# Antibody Fv design against UPF0122 protein J5718_00975

The target is UPF0122 protein J5718_00975 from Lachnospiraceae bacterium.

Target sequence: MSTGNADEALKEIVELTRLYDVYGALLSEHKKEIFESYVLDNYSLAEIAEQVNLSRQGVRDIVKRCSKELQEAENKLGFLKKMDNVSEMVEKTLKKTDDIEIRGELREILSLLMT

Starting Fv, numbered sequentially along each chain: VH: QVQLQESGPGLVKPSETLSLTCTVSGGSIDINNGLWGWIRQPPGKGLEWIGSINYEGSASYNPSLKSRVTISVDTSKNQFSLKMNSMTAADTAVYYCARFTFTRLYGFGRGTASYVMYWGQGTLVTVSS VL: QSALTQPPSVSGAPGQRVAISCTGSSANIGGGSGVHWYQQLPRTAPKLLIYGNTKRPSGVPDRFSGSQSGTSASLVITGLQPEDEADYFCQSLDLRKAAYVFGTGTKVTVL

Predicted starting complex, target first:
């Protein structure tokens, strides 16, 4: 995640969500609640701040820390990048074969990567 | 209810710049992380995403249009805008301002959807020589 | 720029069932980004009809239903009514390019 590139909000949200899908379990329950409310469920900073008894800036800071934790996990483990690479390889292989059984197995692999 | 209204000229000469403004009422632009943006529809044809922007001014653009599009936001006026340079006849379309919302698709950590929750009424922009 | 593929038109008599397909790729529909549907009545703005593959906003009748499987999605209208005559667009998010992708559109005609 590029924390210094604020010029691409849609890209940032997509990347954060993908990171959360892989590493969200590493966040504490409190951080998960705030991150999900703001990034995934469209709650405002003001609404979240009131609900959890923090300032709007406090909520924003927690979201930033969650984003950094998620990115650090990917920097260390690289699972998201590996999953993307495997998905790309499987898709390229699918284009090379008409064998129904092989195509079925390749699609099953893609399904497992999305789980 | 949140309402979006486009304003700007309906006629643009070839090679000139289109400038449109969307005024938001019934809600604030800085309410949450959702995106505000522009979608166009040539007469009788389909929909094309132009770009979107968050309340902090961070914009994303359709790669095919990125070189000539700028979207900006003015939260103090509760408005966001579109500028598109080098207009041609192919750019004749109805231009919609839009509110994009994010939601989760599946339970535990699975996938993100984004869709248009609110559409403006649309404004026809004709590019005529 | 890839678009999601829809049939150009479908038709049915009042009361019948029609289905509209929306075909994408592993980068969008197949990547877990979901499919959303819009109804566009003549000379009006599109209106959200289905979001998150299957969910209906308040006010949308239950005769509209959506589904998704693999890289494709479907909108089904049961009990077709004259007021359903409109254009229907699917939409997804391309997760690799971080871009909104719309379908080519389907005109539903009520006979």
């Amino acid at each position: 995640m590029s924390t210094g590139n604020a010029d691409e909000a849609l890209k940032e949200i997509v990347e954060l969500t993908r990171l959360y899908d892989v590493y969200g379990a590493l966040l504490s329950e409190h951080k998960k609640e705030i991150f999900e409310s703001y990034v995934l469920d469209n709650y405002s900073l003001a609404e979240i701040a009131e609900q959890v008894n923090l300032s709007r800036q406090g909520v924003r800071d927690i979201v930033k820390r969650c984003s950094k934790e998620l990115q650090e996990a990917e920097n260390k483990l690289g699972f998201l990048k590996k999953m993307d690479n495997v998905s790309e390889m499987v898709e390229k292989t699918l284009k090379k074969t008409d064998d129904i059984e092989i195509r079925g197995e390749l699609r099953e692999i893609l399904s497992l990567l999305m789980t | 209810q949140v309402q979006l209204q486009e304003s700007g000229p309906g006629l643009v000469k070839p090679s000139e710049t289109l400038s449109l403004t969307c005024t938001v009422s019934g809600g604030s632009i800085d309410i949450n992380n959702g995106l505000w943006g522009w979608i166009r529809q040539p007469p009788g044809k389909g929909l094309e995403w132009i770009g979107s922007i968050n309340y902090e001014g961070s914009a994303s653009y359709n790669p095919s249009l990125k070189s000539r599009v700028t979207i900006s936001v003015d939260t103090s006026k509760n408005q966001f805008s579109l500028k598109m340079n080098s207009m041609t006849a192919a750019d004749t379309a109805v231009y919609y301002c839009a509110r994009f919302t994010f939601t989760r698709l599946y339970g535990f950590g699975r996938g993100t959807a984004s869709y248009v929750m609110y559409w403006g009424q649309g404004t026809l922009v004709t590019v005529s020589s | 720029q890839s678009a999601l593929t829809q049939p150009p038109s479908v038709s049915g008599a009042p009361g019948q069932r029609v289905a509209i397909s929306c075909t994408g790729s592993s980068a969008n529909i197949g990547g877990g980004s979901g499919v959303h549907w819009y109804q566009q009545l003549p000379r009006t703005a599109p209106k959200l009809l289905i979001y998150g593959n299957t969910k209906r906003p308040s006010g949308v009748p239950d005769r509209f239903s959506g589904s998704q499987s693999g890289t494709s999605a479907s909108l089904v209208i049961t009990g077709l009514q004259p007021e359903d005559e409109a254009d229907y667009f699917c939409q997804s998010l391309d997760l690799r390019k971080a871009a909104y992708v719309f379908g080519t559109g389907t005109k539903v005609t009520v006979l």

All structures and binding outcomes here are computed from modelled interfaces, not measured.

1. Heavy-chain S60K with light-chain S26T makes predicted binding much weaker than in the starting design, which remains the template. Heavy-chain S60, in CDR-H2, hydrogen-bonds to the backbone of target A9 and L10, while light-chain S26, in CDR-L1, hydrogen-bonds to target E91 and lies against it. The model cannot place the candidate reliably, so its contacts are unknown. A long lysine may be a poor substitute for a short hydroxyl so close to the target backbone, but either change could be responsible.

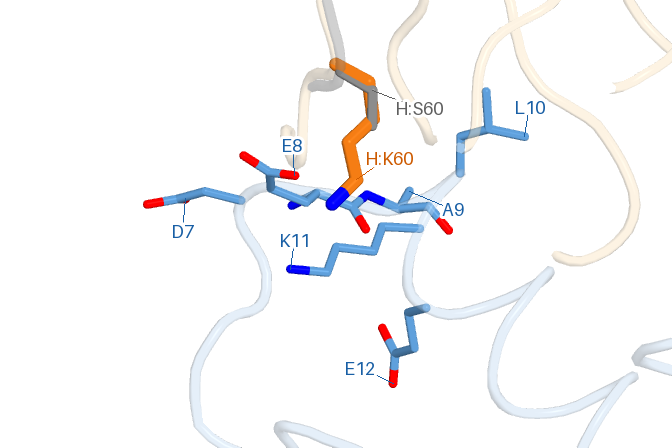
Heavy-chain S60K laid onto the template's pose near target A9 and L10, with the old side chain gray, the new one orange and target residues blue. Here and below, any dashes link polar atoms that lie close in one sampled model; the text goes by what most predictions agree on, which may be fewer bonds.

2. With heavy-chain Y106S and T112I, both in CDR-H3, predicted binding is stronger, and this candidate becomes the template. Position 106 has no lasting contact with the target as tyrosine or serine. T112 rests on target T17, and isoleucine keeps that contact while also reaching target L40. Replacing a hydroxyl with more hydrocarbon plausibly suits this leucine, although an indirect effect of Y106S cannot be excluded.

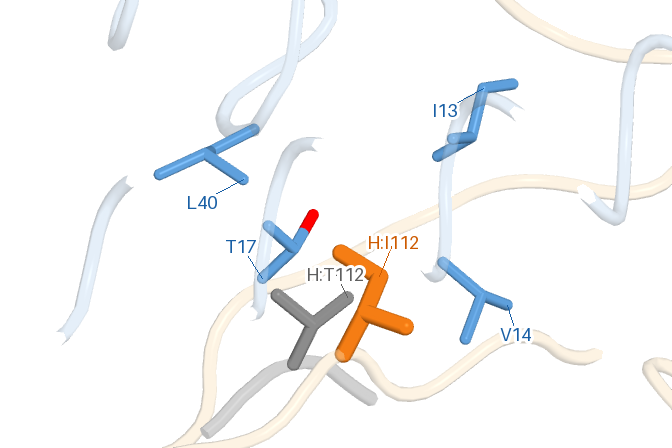
Heavy-chain T112I beside target I13, V14, T17 and L40.

3. Heavy-chain A59Y and light-chain Y100F are together computed to be unfavorable, and neither is kept. In CDR-H2, A59 only grazes target E8 and A9, whereas tyrosine lies against target N5, A6 and D7 and its backbone hydrogen-bonds to that stretch. Light-chain position 100, in CDR-L3, contacts target L10 with either ring. Elsewhere, heavy-chain L35 loses target L10, and heavy-chain N54 and S58 lose contacts with target A9. The new contacts may come at the expense of a better grip on A9 and L10.

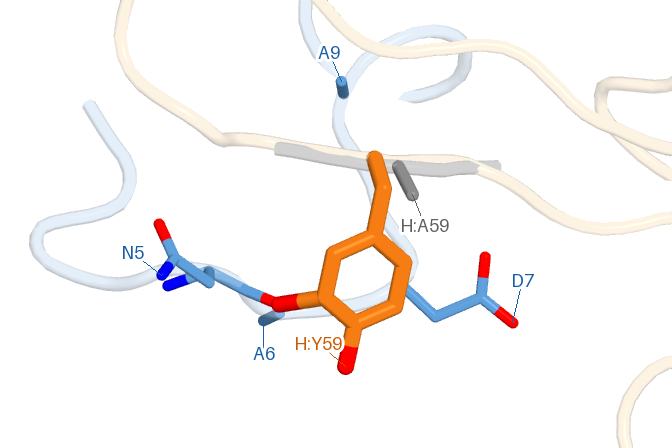
Heavy-chain A59Y with target N5, A6, D7 and A9.

4. Heavy-chain F108S plus light-chain S26M is predicted to stabilize the complex, and both changes enter the template. Heavy-chain position 108, in CDR-H3, makes no steady contact before or after. Light-chain S26 offers only a hydrogen bond to target E91, while methionine bonds to E91 through its backbone and spreads across target S87, E91, L110 and M114. A long, flexible, nonpolar side chain seems suited to that partly hydrophobic surface. Heavy-chain R104 also trades salt bridges with target E36 and D41 for one with target D21, and light-chain R96 pairs with target E88, so the gain may have several sources.

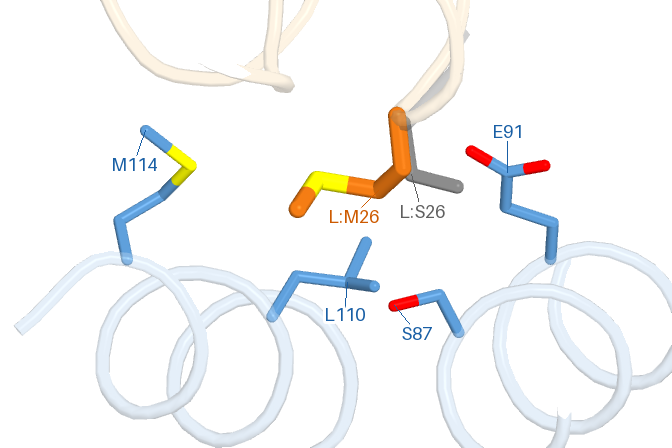
Light-chain S26M near target S87, E91, L110 and M114, with the earlier binder laid onto the new pose.

5. A candidate carrying heavy-chain S58I and light-chain Y100G is much less likely to bind, by the model, and is dropped. In the template, heavy-chain S58 of CDR-H2 sits against target A9 and hydrogen-bonds to the backbone of target E8 and A9, and light-chain Y100 contacts target L10. No dependable structure emerges for the candidate. Isoleucine has no hydroxyl and glycine has no side chain, so the pair probably removes both polar and hydrophobic support from the same short segment.

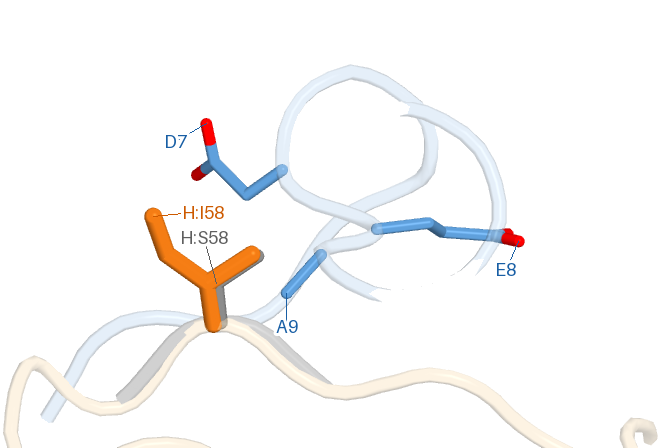
Heavy-chain S58I laid onto the template's pose beside target D7, E8 and A9.

6. Heavy-chain S52N and R104P give weaker predicted binding, leaving the template as it is. Position 52, in CDR-H2, only brushes target L10 with either residue. In CDR-H3, R104 forms a salt bridge with target D21 and lies on target L40, and proline keeps only the L40 contact. Light-chain L93 and A98 also lose target V14. Removing the positive charge beside an acidic residue is a plausible cause, as is proline's constraint on the loop, though S52N is not tested separately.

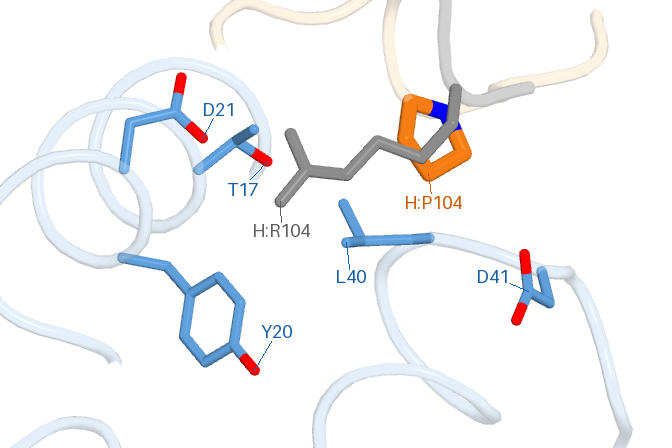
Heavy-chain R104P among target T17, Y20, D21, L40 and D41.

7. Heavy-chain N32T with light-chain L95K leaves predicted binding about the same, and the template stands. In CDR-H1, N32 contacts target N42 and Y43, and threonine contacts target N42 and S44. In CDR-L3, L95 touches target V14 and R18, while lysine keeps only V14, perhaps because like charges repel. Heavy-chain G34, T101 and T103 gain contacts around target L40 and N42, but heavy-chain R104 loses its salt bridge to target D21. These gains and losses may roughly cancel.

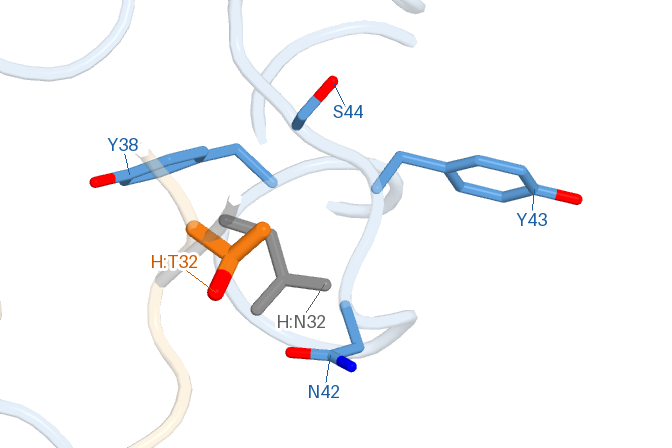
Heavy-chain N32T near target Y38, N42, Y43 and S44, with the earlier binder laid onto the new pose.

8. Light-chain L95W and R96K, neighbors in CDR-L3, are computed to be favorable as a pair and are carried into the template. Tryptophan gives up leucine's contact with target V14 but stays against target R18, where a broad aromatic ring can suit an arginine side chain. At position 96, the salt bridge moves from target E88 to target E91. Heavy-chain R110 also gains contact with target M114, while light-chain L93 and A98 lose target V14. The share due to each change is unknown.

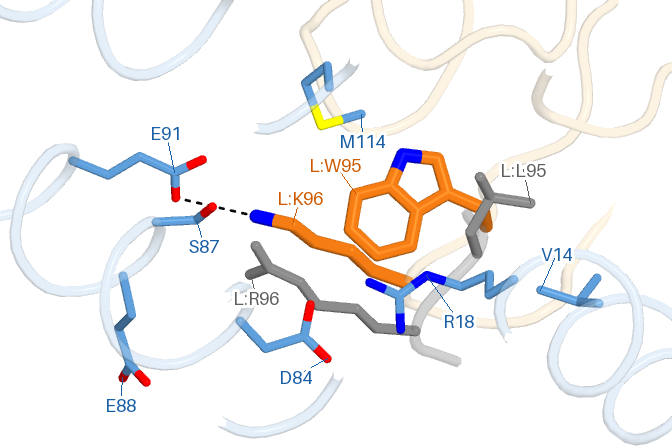
Light-chain L95W and R96K with target V14, R18, E88 and E91.

9. Combining heavy-chain L35F and R110K has essentially no effect on predicted binding, so neither is adopted. In CDR-H1, L35 contacts target L10, and phenylalanine adds target A9, although heavy-chain N54 and S58 stop resting on A9. In CDR-H3, R110 lies on target M114 and T115 and hydrogen-bonds to the M114 backbone, whereas lysine contacts target D21 instead. The candidate appears to exchange one set of contacts for another of similar worth.

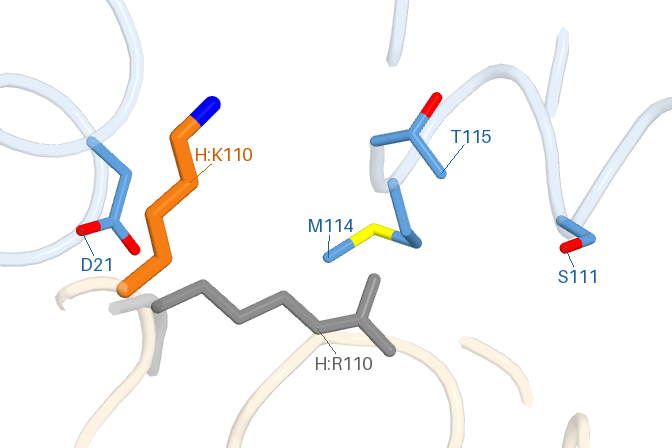
Heavy-chain R110K with target D21, M114 and T115.

10. Heavy-chain L35F together with S60Y is predicted to destabilize the complex greatly, and the template is retained. Phenylalanine extends the contact at position 35 from target L10 to target A9 and I13. Tyrosine lies against L10 but loses serine's hydrogen bond to its backbone. Heavy-chain N32 lets go of target N42, and heavy-chain N54 of target A9. Since L35F is tolerated in candidate 9, the trouble may be S60Y or the crowding of both rings around L10.

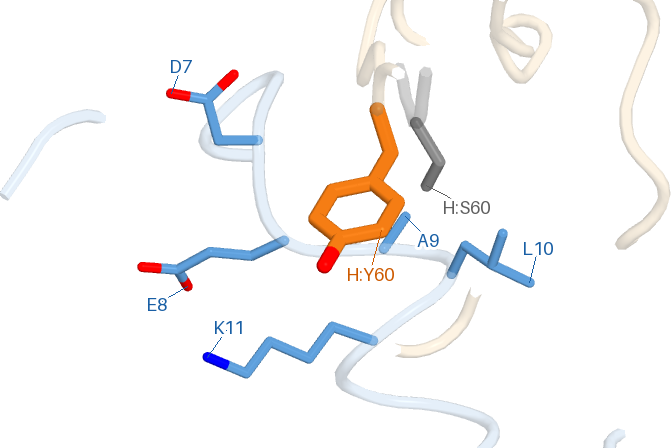
Heavy-chain S60Y beside target E8, A9, L10 and K11.

11. With heavy-chain S60Y and R110K, the candidate is about as likely to bind as the template, by the model, and does not replace it. Tyrosine again loses the hydrogen bond to target L10, but here it spans target E8, L10 and K11. Lysine touches target D21, M114 and T115 without arginine's bond to the M114 backbone. The S60 hydrogen bond is therefore dispensable in this setting. That fits the idea of crowded rings in candidate 10, although R110K could instead be offsetting a cost in both candidates 9 and 11.

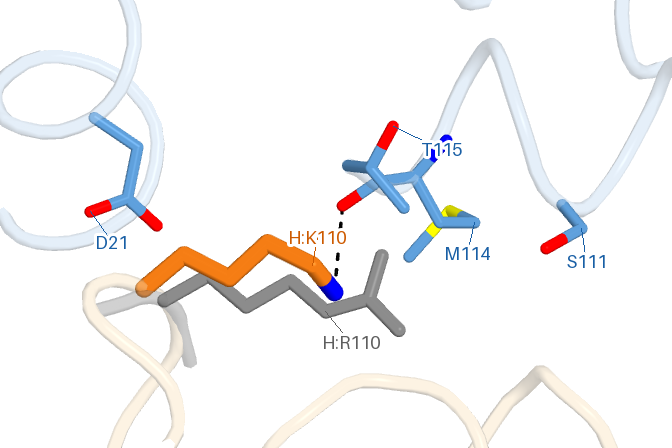
Heavy-chain R110K near target D21, S111, M114 and T115.

12. Predicted binding is far weaker with heavy-chain S58E and F102V, which are discarded. S58 hydrogen-bonds to the backbone of target D7 and A9, whereas glutamate loses those bonds, contacts target A6 and brings a negative charge close to target E12. In CDR-H3, F102 rests on target L10 and I13, but the smaller valine only skims target I13, V39, L40 and N42. Heavy-chain L35 loses L10 as well. Charge repulsion and poorer hydrophobic packing may both contribute.

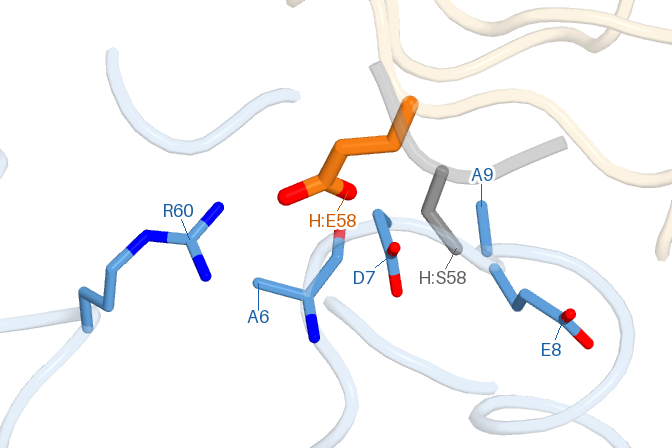
Heavy-chain S58E with target A6, D7, E8, A9 and R60.

13. Heavy-chain S58T and F102P are computed to be strongly unfavorable, and the template is unchanged. Threonine retains a hydroxyl, yet it loses serine's backbone hydrogen bonds and makes only glancing contact with target G4 and A9. Proline leaves the target L10 and I13 surface that F102 covers and contacts target D41 and N42. The binder shifts on the target, and heavy-chain E56 loses its salt bridge with target R60. Every replacement of S58 or F102 fares badly, which suggests a need for a compact serine and a large ring, but each comes with a second change.

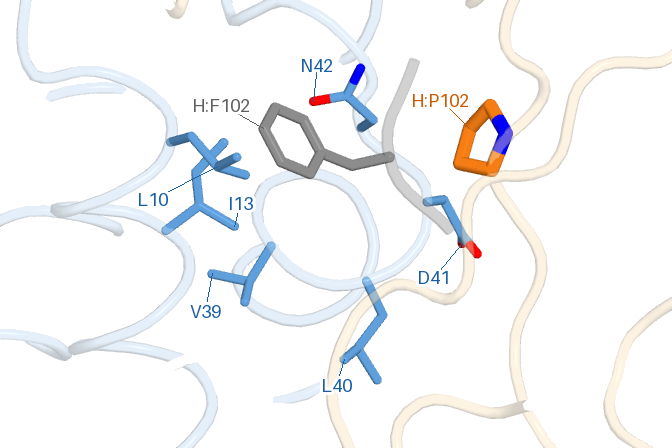
Heavy-chain F102P among target L10, I13, D41 and N42.

14. Heavy-chain L35F with light-chain K96R is less likely to bind, by the model, and is set aside. The restored arginine forms a salt bridge with target E91, just as lysine does. Phenylalanine reaches target A9 and I13 in addition to L10, but heavy-chain F102 loses L10, and heavy-chain R104 switches from target D21 to E36. The larger residue at position 35 may compete with F102 for space. Candidate 9 shows that L35F need not bring a net loss, and K96R may share the cost.

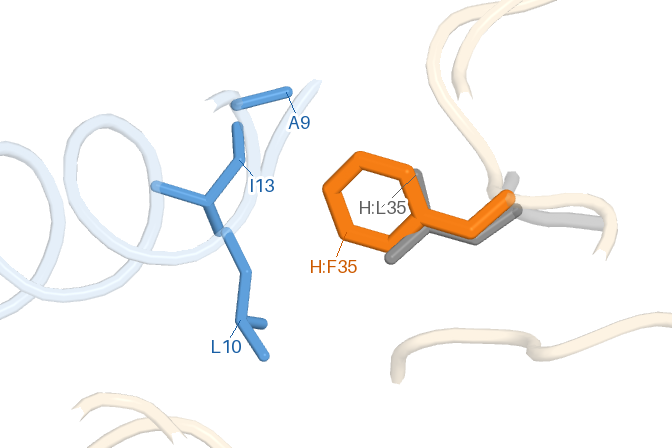
Heavy-chain L35F against target A9, L10 and I13.

15. Heavy-chain G109Y and R110D, both in CDR-H3, weaken predicted binding and are not carried forward. Position 109 has only marginal contact with target D21 as glycine or tyrosine. Aspartate gives up R110's contacts with target M114 and T115 and hydrogen-bonds through its backbone to D21. Heavy-chain R104 leaves D21 for target E36 and D41. Because lysine is tolerated at position 110, a short acidic side chain may be the poor match in this acidic neighborhood, though losing a flexible glycine could also matter.

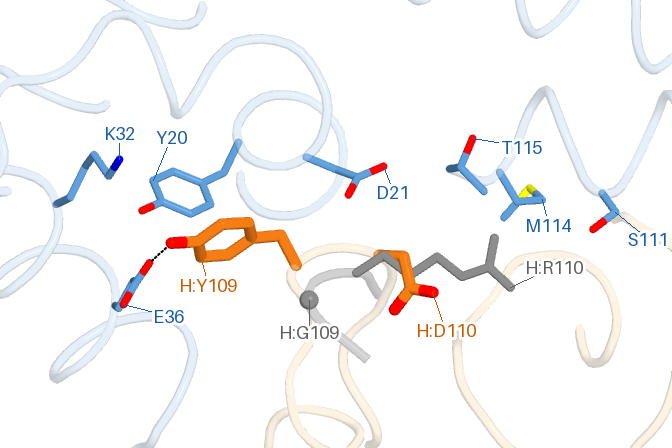
Heavy-chain G109Y and R110D with target D21, E36, M114 and T115.

16. Heavy-chain R99K plus light-chain L93A makes predicted binding much weaker, and the template is kept. Heavy-chain position 99, in CDR-H3, has no steady target contact with either residue. Light-chain L93, in CDR-L3, lies against target L10, and alanine no longer reaches it. Heavy-chain N33 also loses target Y38, and heavy-chain K66 its salt bridge with target E8. Thinning the hydrophobic cover around L10 is the most direct explanation, but R99K might alter the loop's shape.

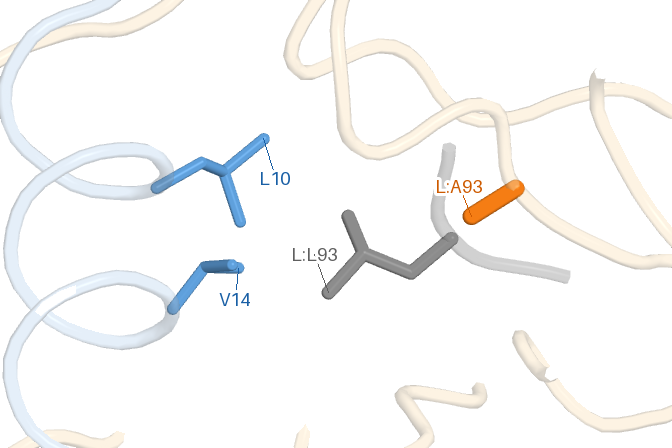
Light-chain L93A next to target L10 and V14.

## Overall result and target preferences

Candidate 8 is the best design overall, with heavy-chain Y106S, F108S and T112I and light-chain S26M, L95W and R96K. Its predicted binding is much stronger than that of the starting design, although the modelled interface is only moderately certain.

Final Fv: VH: QVQLQESGPGLVKPSETLSLTCTVSGGSIDINNGLWGWIRQPPGKGLEWIGSINYEGSASYNPSLKSRVTISVDTSKNQFSLKMNSMTAADTAVYYCARFTFTRLSGSGRGIASYVMYWGQGTLVTVSS VL: QSALTQPPSVSGAPGQRVAISCTGSMANIGGGSGVHWYQQLPRTAPKLLIYGNTKRPSGVPDRFSGSQSGTSASLVITGLQPEDEADYFCQSLDWKKAAYVFGTGTKVTVL

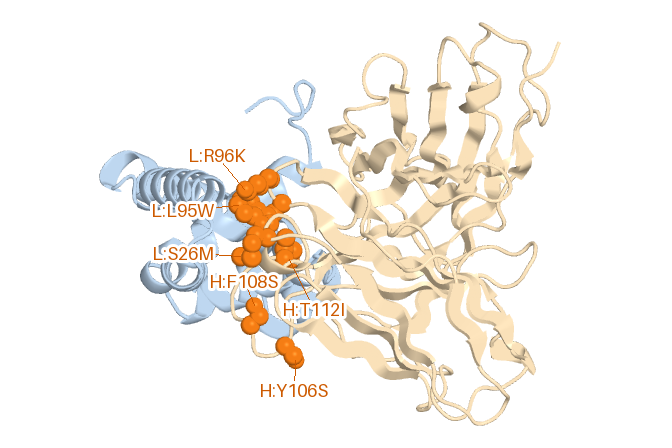
The final complex, with the target pale blue, the binder pale orange and side chains that differ from the start shown as orange spheres.

The predictions favor a close hydrophobic fit around target L10, supplied by heavy-chain L35, W49 and F102 and light-chain L93, A98 and Y100, with F102 also covering target I13. Beside this cluster, they favor serine at heavy-chain 58 for hydrogen bonds to the target backbone. Serine does the same job at heavy-chain 60, where tyrosine is tolerated in one combination. Heavy-chain I31, N32 and N33 hold target Y38, N42 and S44.

Farther out, the favored designs have larger nonpolar side chains: heavy-chain I112 on target T17 and L40, light-chain M26 on target M114, and light-chain W95 on target R18. They match charges by pairing heavy-chain R104, K66 and E56 with target D21, E8 and R60 respectively, and light-chain K96 with target E91. Heavy-chain 110 accepts arginine or lysine.

Because all changes come in pairs, preferences at single positions remain inferences. The predictions argue against shrinking the side chains around target L10, placing rings at both heavy-chain 35 and 60, introducing acidic residues at heavy-chain 58 or 110, and putting proline at heavy-chain 102 or 104.